The target is Replication protein A 14 kDa subunit B from Glycine subgen. Soja.

Target sequence: MDISNPAALVNAELLHFYVGRRVRIVVQVVRSDGGVVIGKSTDEKQLVVKGSPPPAAPLTTFVEVYGLVNSDKSIGAEIWTNFGDAIDMDSYNKLCQLANGEFKHLFL

Starting binder: DKKKEAEKILKEILELLIELKEDKDSGKNPGSIKVFRRAFRQAYEYYEKHYGPSPEILKKFEKQ

All structures and binding effects here are computed rather than measured, and they may be mistaken.

The starting binder is the first baseline, and the first variant is S26K/F36S. Binder Ser26 lies in a loop with no lasting hold on the target, while Phe36, in the second helix, rests against target Ser91, Tyr92 and Leu95. In this variant, predicted recognition of the target is about the same. Lys26 stays free, and Ser36 only grazes Leu95. Binder Leu16 picks up target Ser91 and Leu95, and binder Asn29 hydrogen-bonds to the backbone of target Asp88, which may offset the missing ring. The baseline stays.

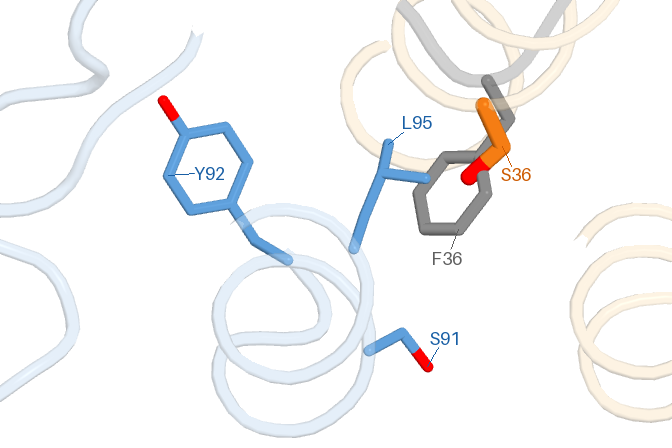
F36S near target Ser91, Tyr92 and Leu95, with the old side chain gray, the new one orange and target residues blue. The close-ups each come from a single predicted structure, whose polar contacts are dashed; a bond that most other predictions lack is treated as absent in the text.

A39D changes a second-helix alanine that sits against target Leu95. If it is engineered into the binder, the target is expected to find it a looser partner, and the baseline is kept. The variant cannot be placed reliably on the target. A likely reason is that aspartate brings a charge against a hydrophobic surface, where it would shed water without compensation.

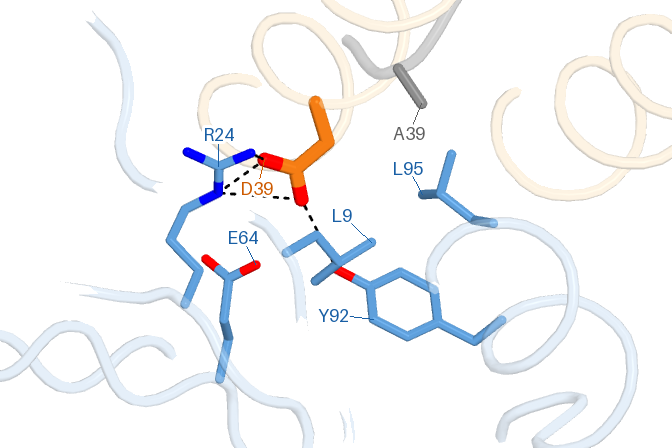
A39D with target Leu9, Arg24, Glu64, Tyr92 and Leu95.

E12Y/Y46L alters both helices. Binder Glu12 leans on target Leu98, and Tyr46 has no consistent contact. Introducing the pair is predicted to leave binding intact. Tyr12 still meets Leu98, Leu46 reaches target Phe103 and Phe107, and binder Leu10, Tyr47 and His50 join in around those rings. Binder Leu16 loses target Lys94, while binder Asp23 is no longer close to the like charge of target Asp88. The added hydrophobic contact brings no net gain, and neither mutation is kept.

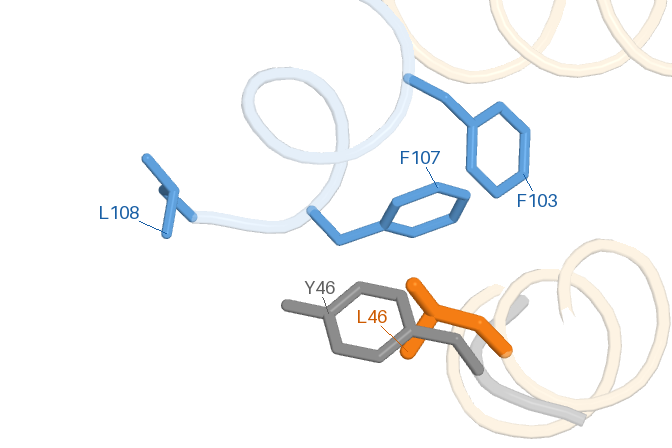
Y46L with target Phe103, Phe107 and Leu108.

E5I/I9S falls in the first helix, where Glu5 has no stable contact and Ile9 lies against target Phe103 and Leu106. Modelled recognition of the target is essentially intact in this variant, so the baseline stands. Ile5 touches target Glu102, and Ser9 retains Phe103 but not Leu106. Either position 9 tolerates a small side chain or Ile5 makes up for it.

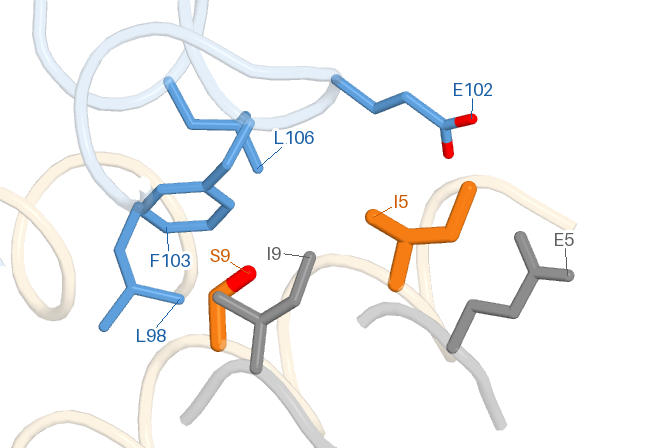
E5I/I9S with target Leu98, Glu102, Phe103 and Leu106.

K2R exchanges a lysine at the start of the first helix that does not engage the target. With it, the target is predicted to find the binder a practically unchanged partner. Arg2 merely brushes target His105, and binder Ile13 loses target Leu95. One positive charge for another at the fringe probably matters little, and the mutation is dropped.

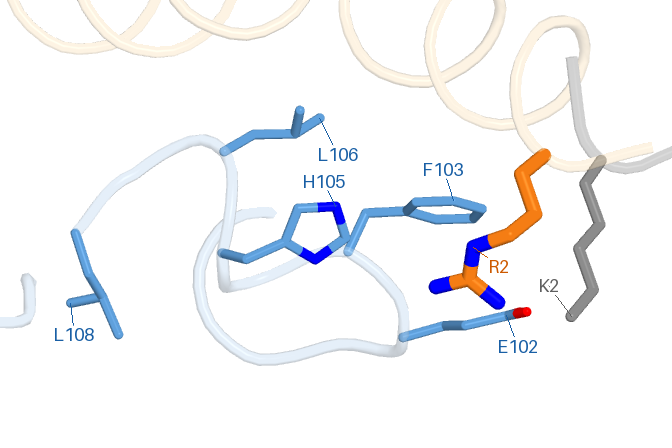
K2R with target Glu102, Phe103, His105, Leu106 and Leu108.

Y46W enlarges the ring of the unengaged binder Tyr46. Introducing it should, by prediction, leave binding much as it is. Trp46 lies against target His105 and Leu106, but binder Ile9 loses Leu106, so the gain may be largely a trade. Binder Asn29 again bonds to the backbone of target Asp88, and binder Asp23 no longer sits near that acid. The baseline is unchanged.

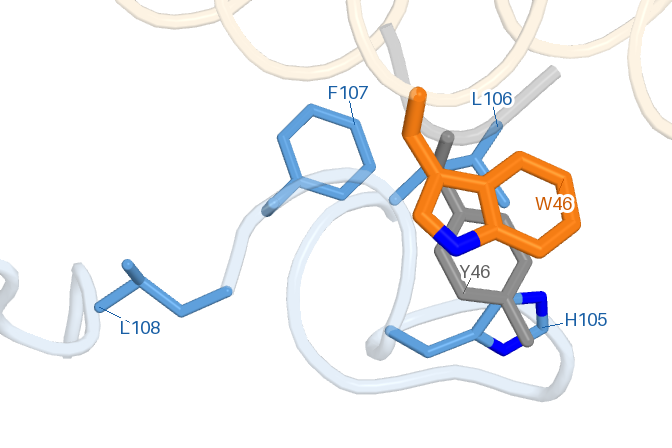
Y46W with target His105, Leu106, Phe107 and Leu108.

Y51R replaces another second-helix tyrosine with no persistent target contact. In the Y51R variant, computed recognition of the target is poorer, and the baseline is retained. No dependable bound arrangement emerges, and the contacts do not explain the loss. Tyr51 might help hold the binder's own fold together.

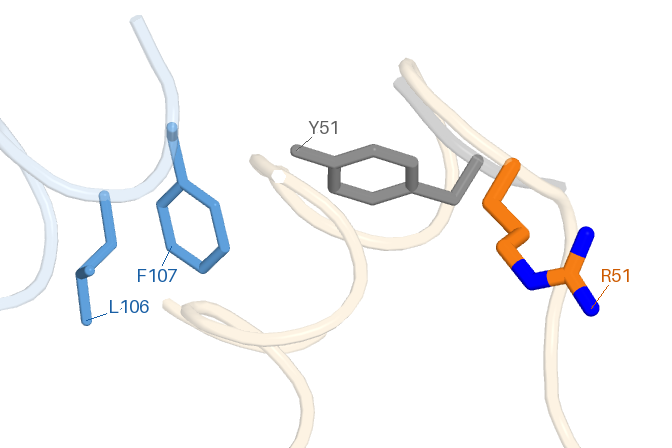
Y51R laid onto the baseline's pose, with target Leu106 and Phe107.

K2Y puts an aromatic ring in place of the free binder Lys2. If it is built in, the target is expected to find a partner of similar strength. Tyr2 settles against target Phe103 while binder Ile9 lets go of it, so one contact seems simply to replace another. Lys2 stays.

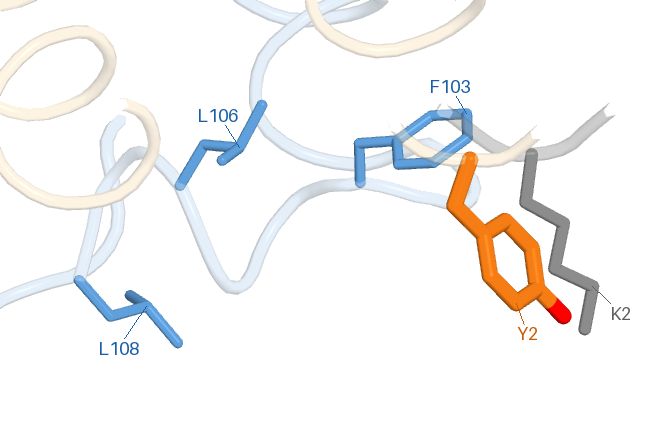
K2Y with target Phe103, Leu106 and Leu108.

I13T/A39T changes two binder residues that meet target Leu95 from different helices. Introducing both leaves predicted binding about level, and neither is carried forward. Thr13 only skims target Leu95, Leu98 and Phe107, while Thr39 keeps Leu95 and adds Phe107. Position 39 can therefore take slightly more bulk, at least alongside Thr13, which suggests that the trouble with aspartate is its charge.

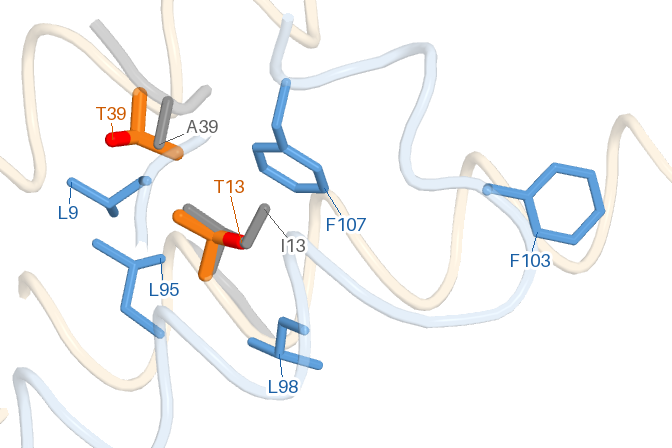
I13T/A39T with target Leu9, Leu95, Leu98, Phe103 and Phe107.

I9F replaces the binder isoleucine that contacts target Phe103 and Leu106. In the I9F variant, recognition is predicted to remain comparable. Phe9 meets target Leu98, Phe103 and Phe107, and binder Lys8 also reaches Phe103. The patch seems to accommodate a ring without rewarding it, and the baseline holds.

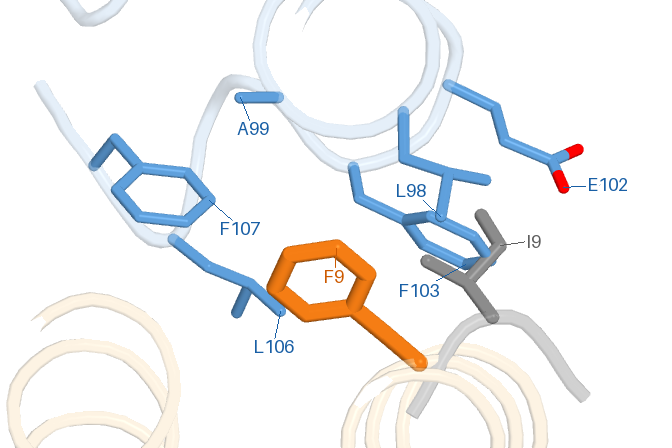
I9F with target Leu98, Phe103, Leu106 and Phe107.

I9L changes only the branching of that same side chain beside target Phe103 and Leu106. Given this mutation, the target is modelled to find the binder an equivalent partner. Leu9 keeps both contacts and adds target Phe107, while binder Lys8 touches Phe103 and forms a salt bridge with target Glu102. With the serine and phenylalanine variants, this suggests a permissive position. Ile9 remains.

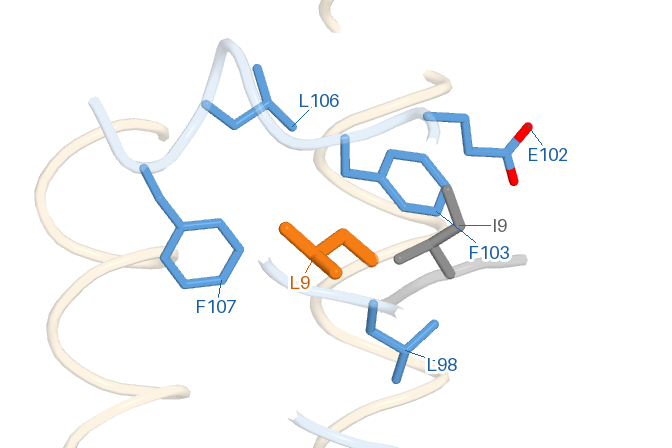
I9L with target Leu98, Glu102, Phe103, Leu106 and Phe107.

Q42R replaces a second-helix glutamine that makes no regular contact with the target. Introducing it is predicted to raise binding, and this variant becomes the baseline. Arg42 lies against target Phe107, where its long side chain and flat, positive tip plausibly suit the aromatic ring. Binder Ile13 loses target Leu95, and binder Arg38 stops pressing against target Arg24. The bond from binder Asn29 to target Asp88 appears too, but it also occurs in neutral variants and is unlikely to explain the gain alone.

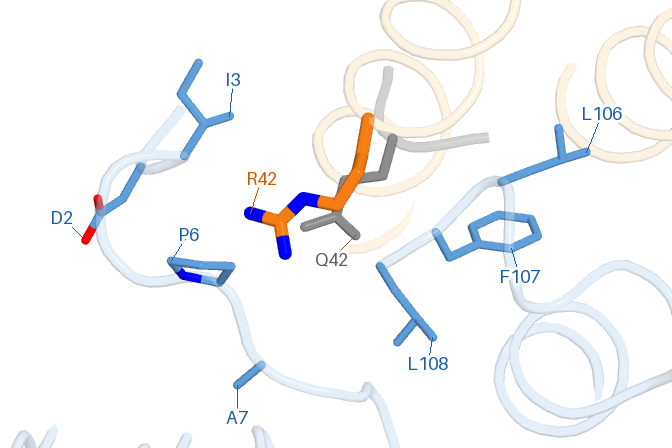
Q42R with target Pro6, Leu106, Phe107 and Leu108.

F36W/R38L changes two second-helix residues. In the new baseline, Phe36 contacts target Ser91 and Leu95, and Arg38 forms a salt bridge with target Glu64 despite the nearby positive charge of target Arg24. Predicted recognition is much poorer in this variant, and both mutations are discarded. The model finds no trustworthy way to seat the binder. Tryptophan may be too large for a site that tolerates serine, or the lost salt bridge may be costly, but the pair cannot be separated.

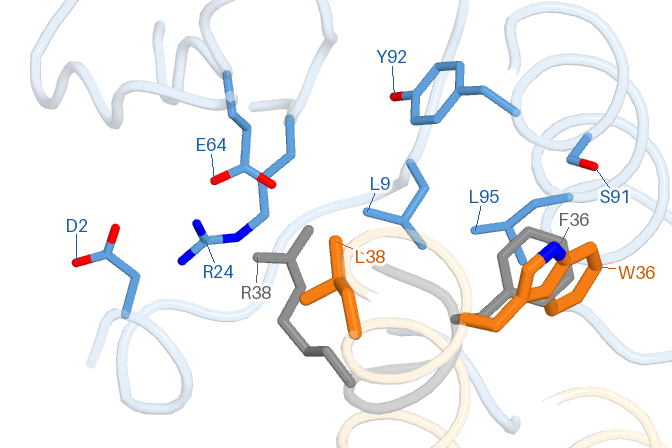
F36W/R38L with target Arg24, Glu64, Ser91, Tyr92 and Leu95.

R41M removes the charge from a second-helix residue with no sustained target contact. If it is engineered in, the target is expected to find the binder neither tighter nor looser. Met41 is just as unengaged, so the position probably contributes little to the interface. The Q42R baseline continues.

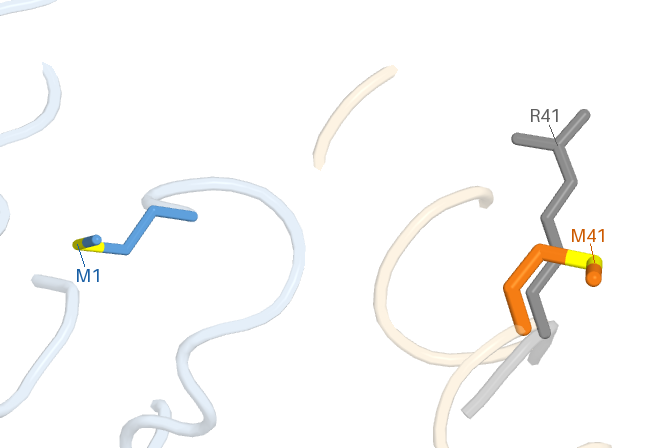
R41M with target Met1.

S32L replaces a serine near the start of the second helix that hydrogen-bonds to the backbone of target Asp88. Introducing it raises predicted binding by a large margin, making the binder with Q42R/S32L the baseline. Leu32 nestles against target Asp88 and Tyr92, and binder Asn29 shifts its hydrogen bonding from Asp88 to the backbones of target Phe83 and Ala86. Binder Ile13 regains target Leu95, although binder Ile9 and Arg42 lose target Phe107. Covering this partly hydrophobic site appears to be worth more than the serine's hydrogen bond.

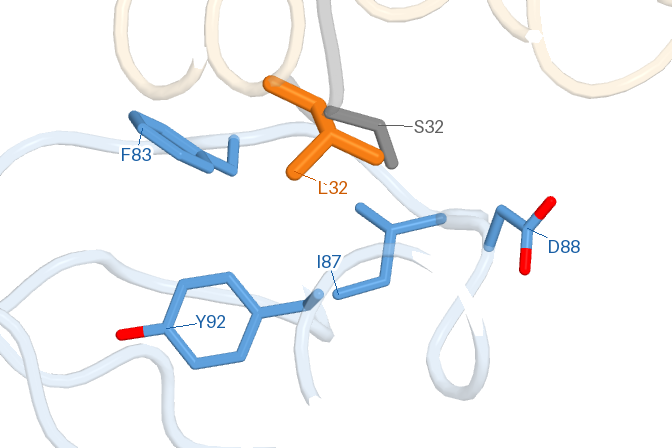
S32L with target Phe83, Ile87, Asp88 and Tyr92.

L32V shortens the leucine now resting on target Asp88 and Tyr92. In the L32V variant, computed recognition is about equal to the baseline's. Val32 contacts target Ile87 instead, and binder Ile9 and Arg42 recover target Phe107. Hydrophobic character thus seems to matter more here than exact shape. Leu32 is retained.

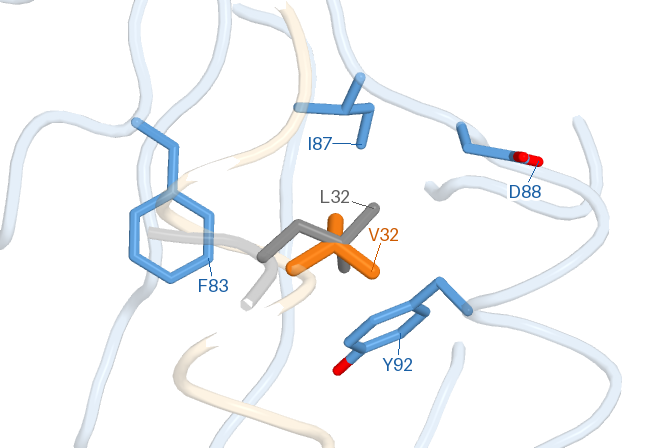
L32V with target Phe83, Ile87, Asp88 and Tyr92.

E12H/Y46R changes binder Glu12, which lies against target Leu98, and Tyr46, which in this baseline touches target Phe107. With the pair engineered in, the target is predicted to find a far tighter partner, and the variant becomes the baseline. His12 keeps Leu98, while Arg46 lies along target Leu106 and hydrogen-bonds to the backbone of target His105. Binder Ala6 gains target Phe103, and binder Ile9 gains target Leu98 and Phe107. Arginine may supply a polar anchor that leucine and tryptophan did not, and histidine removes a negative charge beside a hydrophobic residue. Neither mutation is tested alone, so the credit belongs to the pair.

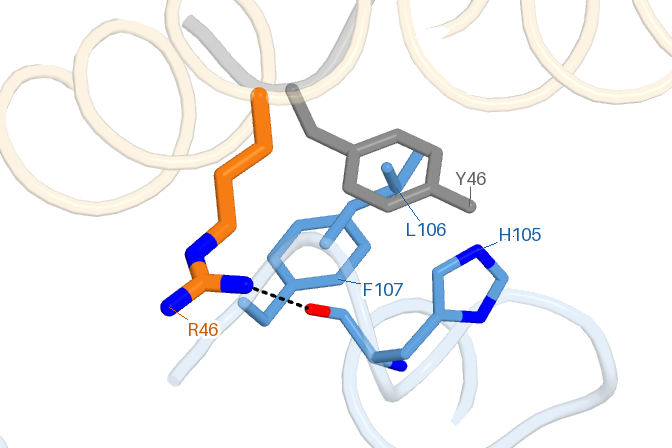
Y46R with target His105, Leu106 and Phe107.

The best design overall carries E12H/S32L/Q42R/Y46R. It is predicted to bind far better than the starting binder, and its interface is modelled with confidence.

Final binder: DKKKEAEKILKHILELLIELKEDKDSGKNPGLIKVFRRAFRRAYERYEKHYGPSPEILKKFEKQ

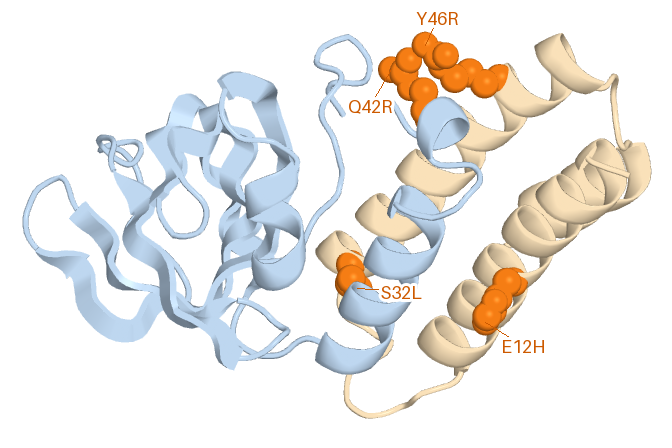
The final complex, with the target pale blue, the binder pale orange and side chains that differ from the start as orange spheres.

The predictions favor a binder whose two helices cover the target's hydrophobic stretch of Tyr92, Leu95, Leu98, Phe103, Leu106 and Phe107. Binder Ile9, Ile13, Val35, Phe36, Ala39 and Ala43 supply much of that cover. Position 9 accepts varied side chains, whereas position 39 appears to need a small, uncharged one.

At one end, the predictions favor leucine or valine at binder position 32, beside target Ile87, Asp88 and Tyr92, with binder Asn29 bonding to the backbones of target Phe83 and Ala86. At the other, they favor arginines that combine side-chain contact with backbone hydrogen bonds. In the final model, binder Arg42 lies on target Phe107 and bonds to Leu108, while binder Arg46, introduced with His12, lies on target Leu106 and bonds to His105. Binder Arg38 and its salt bridge to target Glu64 seem prudent to keep.

The predictions disfavor aspartate at binder position 39, arginine at 51, and tryptophan at 36 combined with leucine at 38. They show no benefit from the changes tried at 2 and 41, or from simply adding ring bulk at 9 or 46.